Minibinder design against a bacterial CoA-binding domain-containing protein

The most distinctive residue of this site is a loop aspartate, a charged group against which the starting binder rests hydrophobic side chains. It belongs to the target, a bacterial CoA-binding domain-containing protein, and lies beside a helical surface of nonpolar residues and arginines. All structures and effects on binding described here are computed, so they are plausible estimates and not measurements.

Target sequence: MSERETPSGRLIENEEELAAIVRAMRTIAVVGMKGDDRPDESAHAIPALLQARGCRVIPVNPKLERALGERAWPALAAIPEPFDLVDVFRRIDVIPALADEILALPADRRPRVVWLQSGIRHDEAAARLTAAGIDVVQDACLGIYGSRYLPPPAG

Starting minibinder, 63 residues: QPLPPGVEVYLVQAKDGKHFRVELRKEGKVLDEEPSKNPLADMIVALASKYGVNPNDIKVIKE

The predicted pose of the binder on its target:
Amino acid sequence: MSERETPSGRLIENEEELAAIVRAMRTIAVVGMKGDDRPDESAHAIPALLQARGCRVIPVNPKLERALGERAWPALAAIPEPFDLVDVFRRIDVIPALADEILALPADRRPRVVWLQSGIRHDEAAARLTAAGIDVVQDACLGIYGSRYLPPPAG
Amino acid sequence: QPLPPGVEVYLVQAKDGKHFRVELRKEGKVLDEEPSKNPLADMIVALASKYGVNPNDIKVIKE
């Protein structure tokens, strides 16, 4: 492994690698998360499913103060703790700005994975993230893989 | 298992506020139904997986 250069991240599509991401993730920053008043929306339901299965969920939404018993933060840079994965529920036209935000984080604070939820694909932004060493998943439901590969909820 | 064309997935909350059922509907008509046995979040995800649809396309309504 060359110490001079960080290997590029990859666009992850195959099931085995998706399962590995899900089994390793612990702390998830959820960009575009909905509040507890919207339990039927995917941007709340999926984080709730992941939290019930043992993940720490950090809501990120400037219009939200709390969700799922967690304090919400207005931006990724405001989060005072590390996170492994950024789970994204935002419309496609804002994905380039989100990539800018992620790449503006100090290198040791960047997520290992950015996961763009169902219906969200932006190839140029994904390429910028992978060039910086971040793995990217696009147009996939993290909740499906969470239900498949994380332990069931504790009762 | 892709849905037939024009078929939508509904999660319908019963009047008791506690129970859900899954309905497949086409043009407003219920084609199939079954009781839900999972929490709301898990049912949304399970149905999205079963039918290969975006979770946001599952209609959650009250009876």
């Amino acid at each position: 492994m060359s110490e001079r250069e960080t290997p590029s991240g990859r666009l992850i599509e195959n099931e085995e690698e998706l399962a590995a991401i899900v089994r390793a993730m612990r702390t998830i920053a959820v960009v575009g998360m909905k509040g507890d008043d919207r339990p039927d929306e995917s941007a709340h339901a999926i984080p709730a499913l992941l939290q019930a299965r043992g993940c720490r969920v950090i809501p990120v939404n400037p219009k939200l103060e709390r969700a799922l018993g967690e304090r919400a933060w207005p931006a990724l840079a405001a989060i005072p703790e590390p996170f492994d994965l950024v789970d994204v529920f935002r419309r496609i036209d804002v994905i380039p700005a989100l990539a800018d935000e992620i790449l503006a984080l100090p290198a040791d604070r960047r997520p290992r994975v950015v996961w763009l939820q169902s219906g969200i694909r932006h190839d140029e932004a994904a390429a910028r993230l992978t060039a910086a060493g971040i793995d990217v998943v696009q147009d996939a439901c993290l909740g499906i893989y969470g239900s498949r590969y994380l332990p069931p909820p504790a009762g | 298992q892709p849905l037939p064309p024009g078929v939508e997935v509904y999660l319908v909350q019963a009047k008791d506020g506690k129970h859900f059922r899954v309905e497949l509907r086409k043009e407003g008509k219920v084609l199939d139904e079954e009781p839900s046995k999972n929490p709301l979040a898990d049912m949304i995800v399970a149905l999205a997986s079963k039918y290969g649809v975006n979770p946001n396309d599952i209609k959650v309504i009250k009876e």

The binder meets the target mainly through its first helix, which includes positions 40 to 49. The following loop contributes N54, P55 and N56, and the fourth strand adds V60. Each candidate is made from and compared with the parent, the best design up to that point. Replacements are always in the binder, and target residues are labelled as such.

Candidate 1. D42M replaces a helix aspartate that forms a salt bridge with target R53. After this replacement, the predicted affinity for the target is much lower. The binder cannot be placed reliably, so the methionine's contacts are unknown. A neutral side chain cannot pair with the arginine's charge, which probably accounts for the loss. The parent keeps D42.

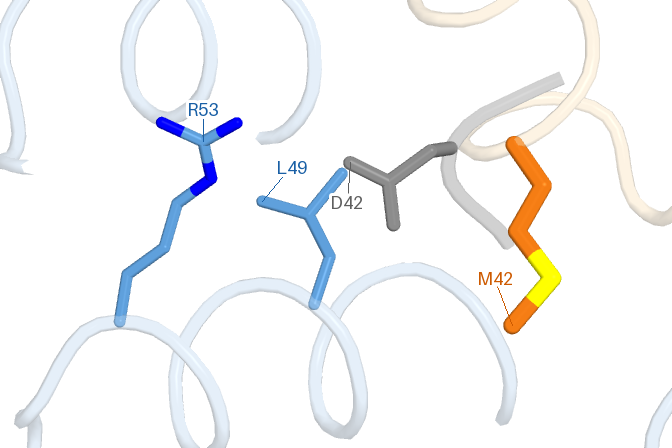
D42M beside target L49 and R53, with the old side chain in gray, the new one in orange and target residues in blue. Only one of the repeated predictions is pictured each time, with dashes for its possible hydrogen bonds; some don't hold up in repeat predictions, and the text doesn't count them.

Candidate 2. V45M changes the helix valine that sits against target L49, G143 and I144. Once it is made, the modelled interaction is severely undermined, and no dependable binding geometry emerges. Packing against a glycine brings a side chain close to the target's backbone, so there may be too little room for the longer methionine. V45 stays.

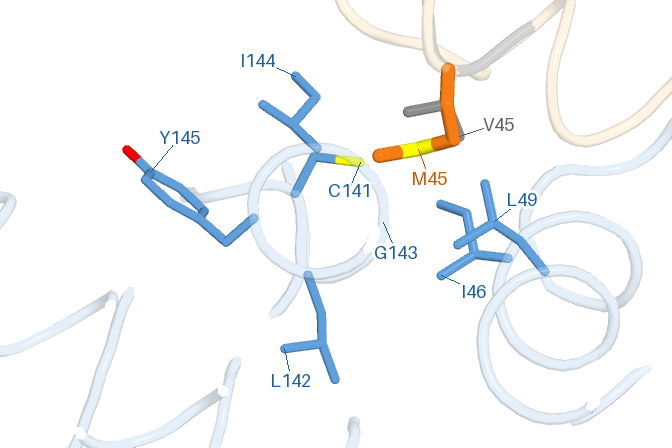
V45M overlaid on the parent's pose, among target residues including I46, L49, G143 and I144.

Candidate 3. A48M lengthens a helix residue that only grazes target I144. This replacement is flagged for a possible affinity loss and is dropped. The predicted complex is too uncertain to show what methionine touches. Alanine may simply fit better where the binder's helix passes the target surface.

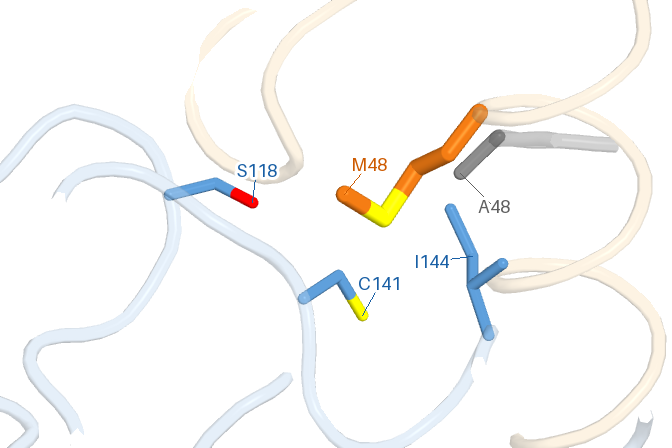
A48M with target S118, C141 and I144.

Candidate 4. V60A trims the strand valine that leans on target D40. Our model suggests that this hinders recognition of the target. No clear pose results, but alanine presumably falls short of the aspartate, and it also tends to support a strand less well than valine does. V60 is retained.

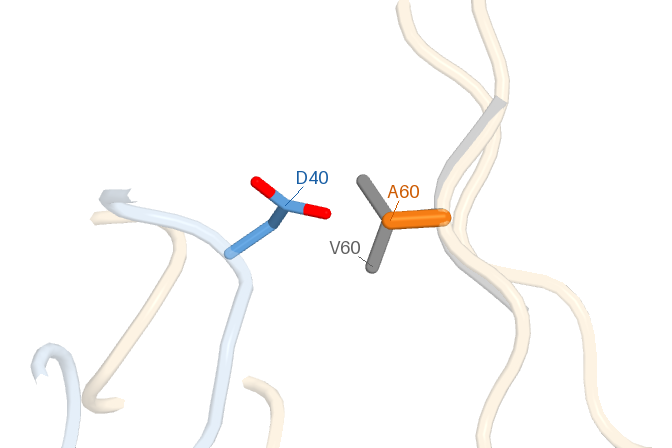
V60A overlaid on the parent's pose, next to target D40.

Candidate 5. A48V+N54A alters both the alanine that grazes target I144 and the loop asparagine that hydrogen-bonds to the backbone of target S118. With the pair installed, the design is expected to be an inferior binder, and neither replacement is kept. Its placement on the target is uncertain. Added bulk at position 48 or the missing amide at position 54 could each be responsible.

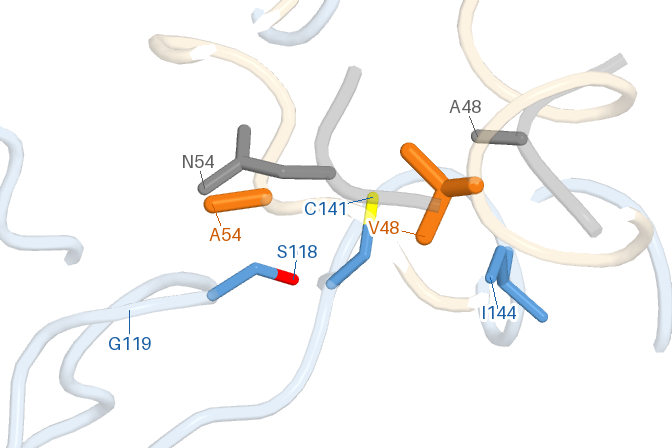
A48V+N54A with target S118, G119, C141 and I144.

Candidate 6. V45I adds one carbon to the valine lying against target L49, G143 and I144. After this replacement, the computed affinity is lower, and the complex has no trustworthy arrangement. Since both isoleucine and methionine do worse than valine, the likely limit at this hydrophobic spot is size. The parent is unchanged.

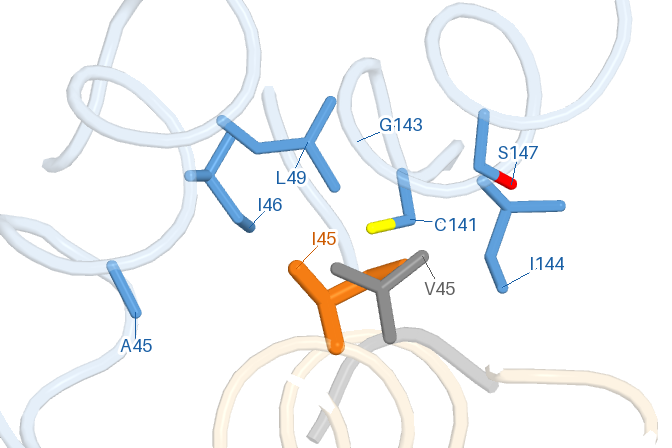
V45I among target residues including A45, L49, G143 and I144.

Candidate 7. N56L puts a nonpolar side chain in place of the loop asparagine that hydrogen-bonds to target S42. Once it is made, the predicted interaction is preserved at about the parent's level. The binder adopts a different pose, however, with L56 against target S147 and R148. The new packing may offset the lost hydrogen bond, so the tie says little about whether leucine suits the original location. N56L is not carried forward.

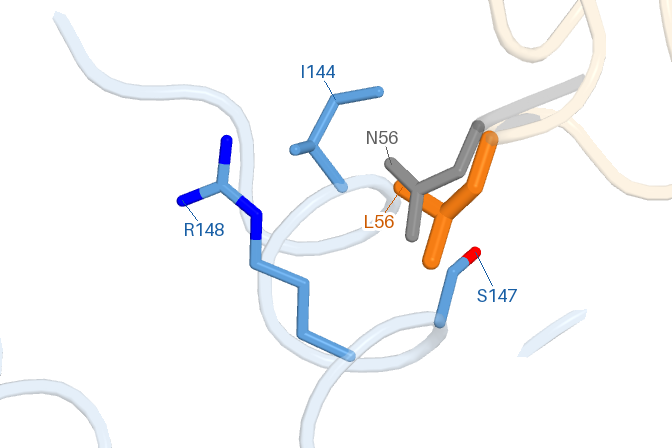
N56L with target I144, S147 and R148, the parent binder overlaid on the candidate's pose.

Candidate 8. L40I moves the branch point of a helix side chain that touches target D40. It is flagged as possibly neutral for predicted affinity. Binder I40 still touches that aspartate, which suggests that either isomer can supply the contact. The salt bridge between binder D42 and target R53 disappears, and the contacts do not explain why this costs so little. The parent keeps L40.

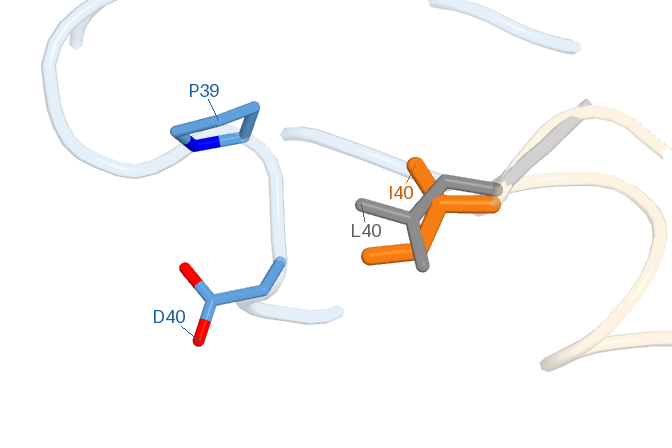
L40I beside target P39 and D40.

Candidate 9. N56R exchanges the asparagine bonded to target S42 for a long, positively charged residue. Our model suggests that the replacement hinders recognition, and it is set aside. No reliable pose is available. Arginine may be too long to reproduce the bond to the serine, or its charge may be unwelcome here.

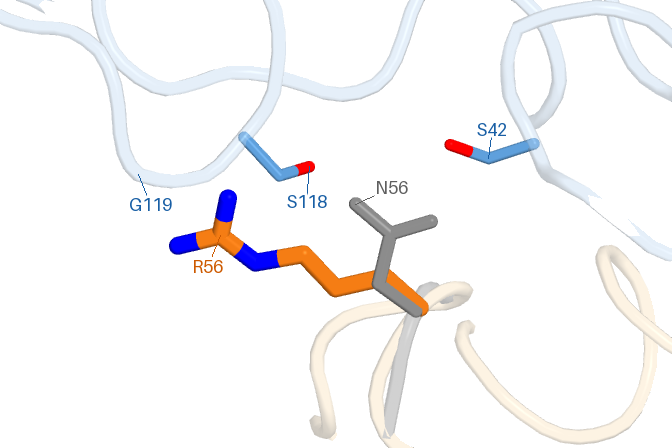
N56R overlaid on the parent's pose, with target S42, S118 and G119.

Candidate 10. A41V+N54L enlarges the helix alanine that touches target A45 and removes the amide bonded to the backbone of target S118. With both installed, the design is predicted to be a far inferior binder, without a well-defined position on the target. Valine could crowd a close approach between helices, and leucine cannot make the side-chain hydrogen bond. The two effects cannot be separated, and both replacements are discarded.

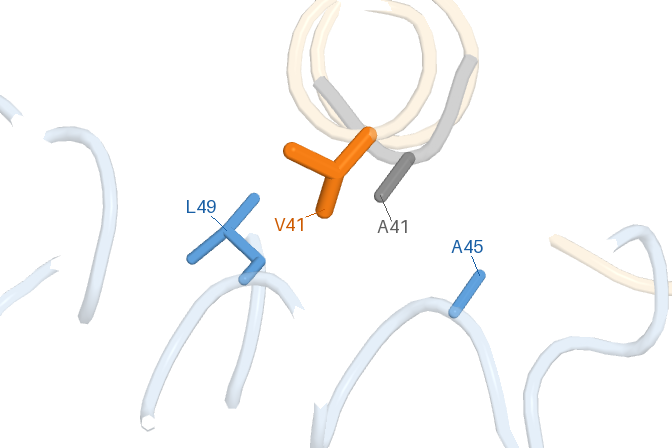
A41V overlaid on the parent's pose, facing target A45 and L49.

Candidate 11. N56Q keeps the amide that bonds to target S42 but sets it one carbon farther out. After this replacement, the predicted affinity is lower, and the binding mode is unresolved. Because the chemical group is the same, reach or added flexibility is the likely problem. The starting design remains the parent.

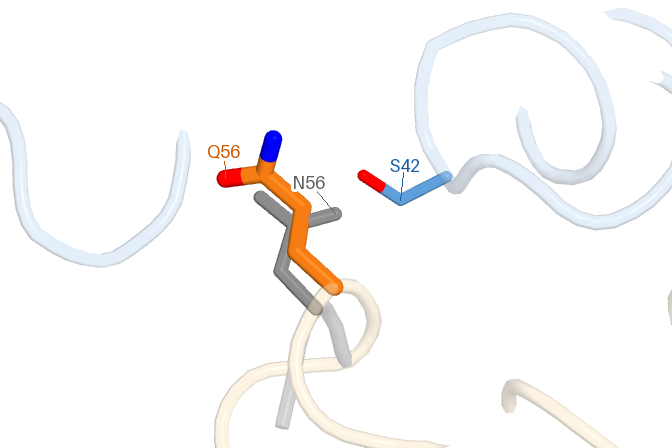
N56Q next to target S42.

Candidate 12. D42E lengthens the helix acid that pairs with target R53. Once it is made, the modelled interaction is strengthened. E42 keeps the salt bridge and also lies against target L49, while binder N56 gains a hydrogen bond to the backbone of target S42. Glutamate seems to add nonpolar contact while retaining the charge that methionine lacks. This candidate becomes the parent.

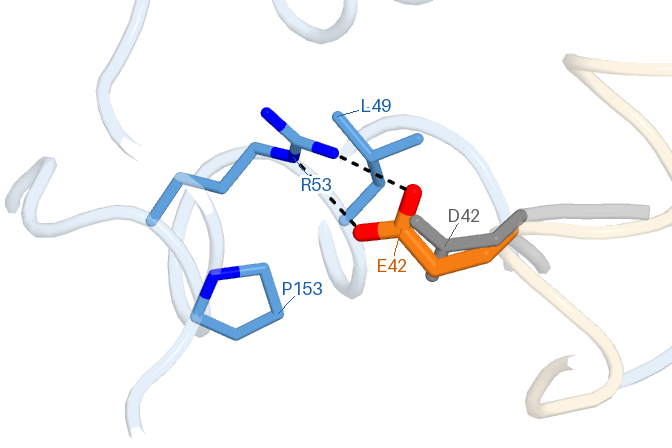
D42E with target L49, R53 and P153.

Candidate 13. E42D+N54S shortens the glutamate that contacts target L49 and R53, along with an asparagine that in this parent only brushes target S118 and G119. The pair is flagged for a possible large affinity loss, and no convincing complex is predicted. Returning to aspartate presumably gives up the previous gain. The size of the drop hints that serine at position 54 costs something too, perhaps through the shape of the loop. The parent keeps E42 and N54.

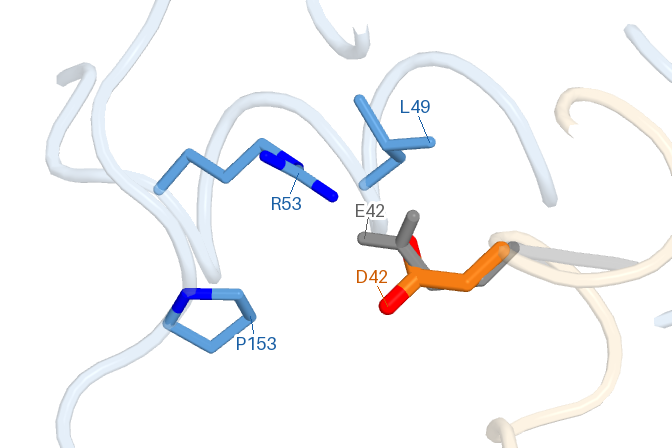
E42D with target L49, R53 and P153.

Candidate 14. S49D places a negative charge on a helix position that touches target I144. Our model suggests that this enhances recognition of the target. D49 maintains that contact and forms a salt bridge with target R148, the probable source of the gain. The helix now has an acid paired with a target arginine on either side of binder V45. S49D joins D42E in the parent.

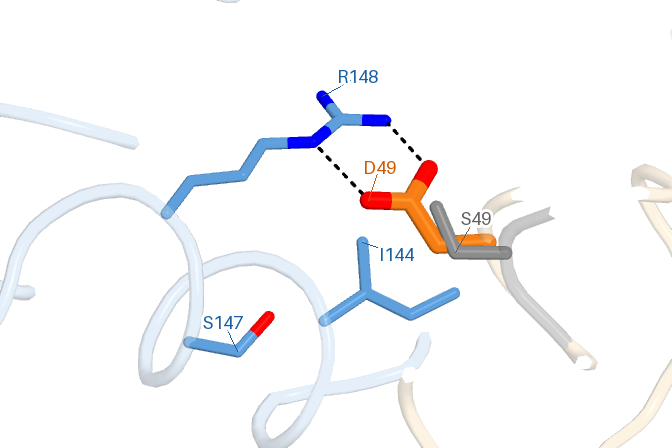
S49D with target I144, S147 and R148.

Candidate 15. E33R+N56D reverses the charge of a third-strand residue with no stable target contact and turns the asparagine bonded to target S42 into an acid. With these installed, the design is expected to be a superior binder. D56 hydrogen-bonds to both the side chain and the backbone of target S42, whereas N56 in the immediate parent shows only the former bond. R33 makes no lasting contact. Aspartate has asparagine's short reach and is a strong acceptor, which offers a plausible explanation, but neither replacement is tested alone. Both pass into the parent.

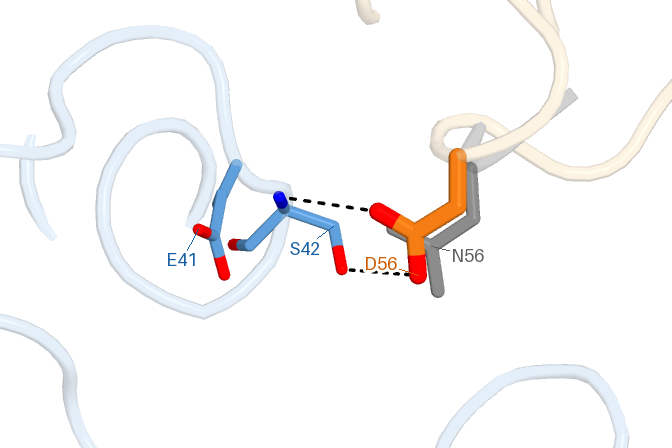
N56D beside target E41 and S42.

Candidate 16. N38G removes the side chain of a loop residue just ahead of the helix, where it has no consistent contact with the target. After this replacement, the predicted affinity is higher. G38 makes no steady contact either, but binder A41 now reaches target L49. Glycine allows a wider range of backbone angles and may let the helix settle more closely. N38G is carried forward.

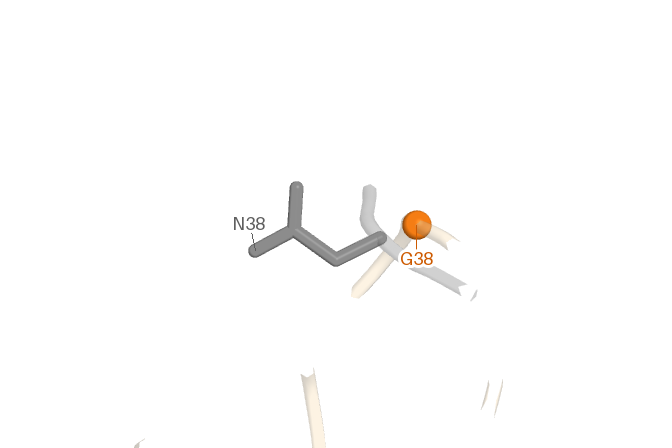
N38G, with no target residue near enough to be drawn.

Candidate 17. A41L enlarges the alanine that now nestles against target A45 and L49. Once it is made, the computed interaction is badly undermined, and the binder has no credible placement. Leucine probably holds the two surfaces apart. This agrees with the poor showing of the candidate containing A41V, and the parent keeps alanine.

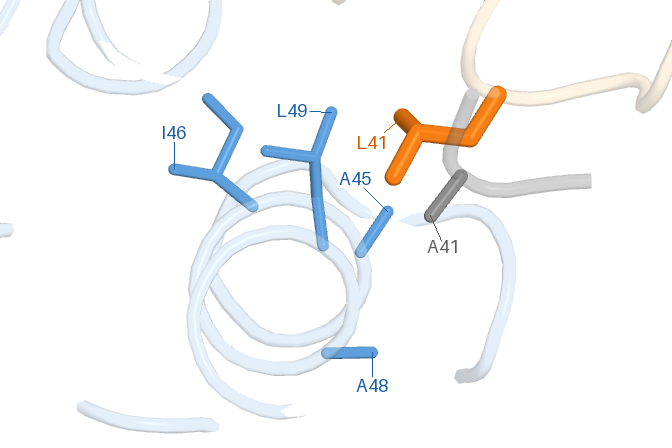
A41L facing target A45, I46, A48 and L49.

Candidate 18. P55Y substitutes a large aromatic residue for the loop proline that rests on target I46 and C141. It is flagged for a possible steep loss of affinity. Y55 hydrogen-bonds to the backbone of target D40 and touches target S42, A45 and I46, but no longer C141. Elsewhere, binder L40 loses target P39, binder I44 loses target D40, and binder D56 loses its bond to the backbone of target S42. Tyrosine appears to win its own contacts by displacing its neighbours, and proline's rigidity may also be missed. P55 stays.

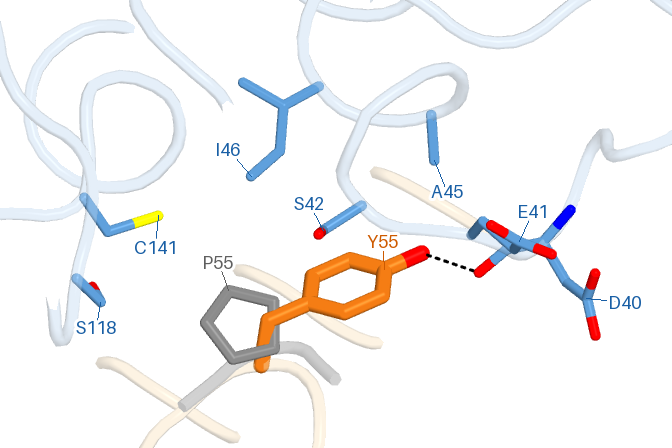
P55Y among target residues including D40, S42, A45, I46 and C141.

Candidate 19. I44A cuts back the helix isoleucine that presses on target D40. Our model suggests that this greatly hinders recognition. A44 has no persistent target contact, and binder L40 and P55 lose their contacts with target P39 and I46, respectively. The isoleucine's bulk probably helps seat the surrounding interface as well as itself. The replacement is rejected.

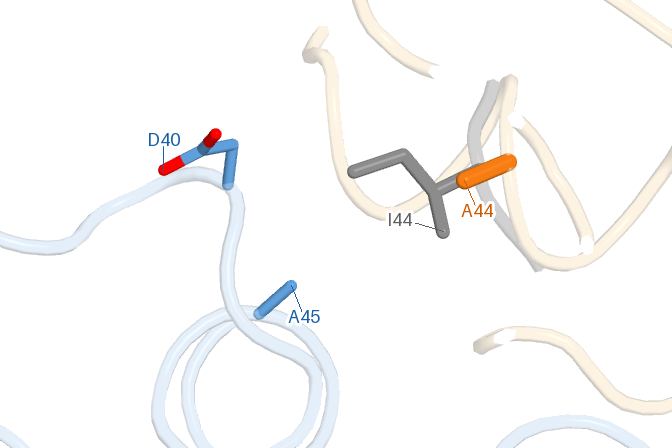
I44A with target D40 and A45.

The best design overall is candidate 16, which carries E33R+N38G+D42E+S49D+N56D. It is predicted to bind far better than the starting design, and its interface is modelled with confidence.

Final sequence: QPLPPGVEVYLVQAKDGKHFRVELRKEGKVLDREPSKGPLAEMIVALADKYGVNPDDIKVIKE

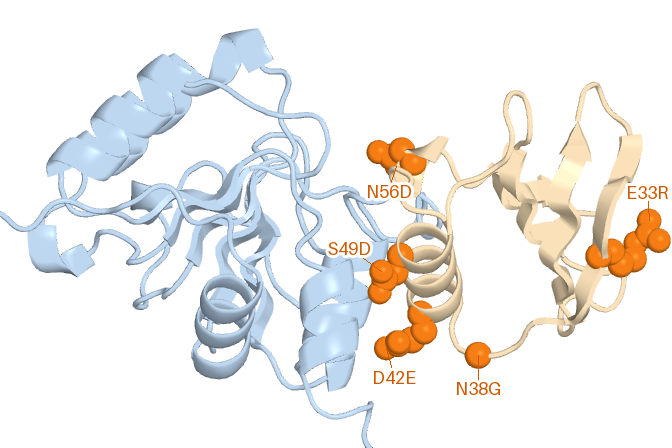
The whole final complex, with the target in pale blue, the binder in pale orange and the side chains that differ from the start as orange spheres.

Against this target, the predictions favor a binder helix with a compact nonpolar centre flanked by acids. In the centre, binder A41 meets target A45 and L49, and binder V45 meets target L49, G143 and I144. On the flanks, glutamate at position 42 pairs with target R53, and aspartate at position 49 pairs with target R148. Target D40 is best covered by substantial aliphatic side chains: leucine or isoleucine at binder position 40, isoleucine at 44 and valine at 60.

In the binder's loops, the predictions favor proline at 55 against target I46 and C141, a short hydrogen-bond acceptor at 56 for target S42, and glycine at 38, which seems to act indirectly. They argue against enlarging binder A41, V45, A48 or P55, shrinking I44 or V60, removing the charge at 42, or putting a longer polar residue at 56. Keeping binder N54 is the cautious choice, although it is only ever replaced together with another residue.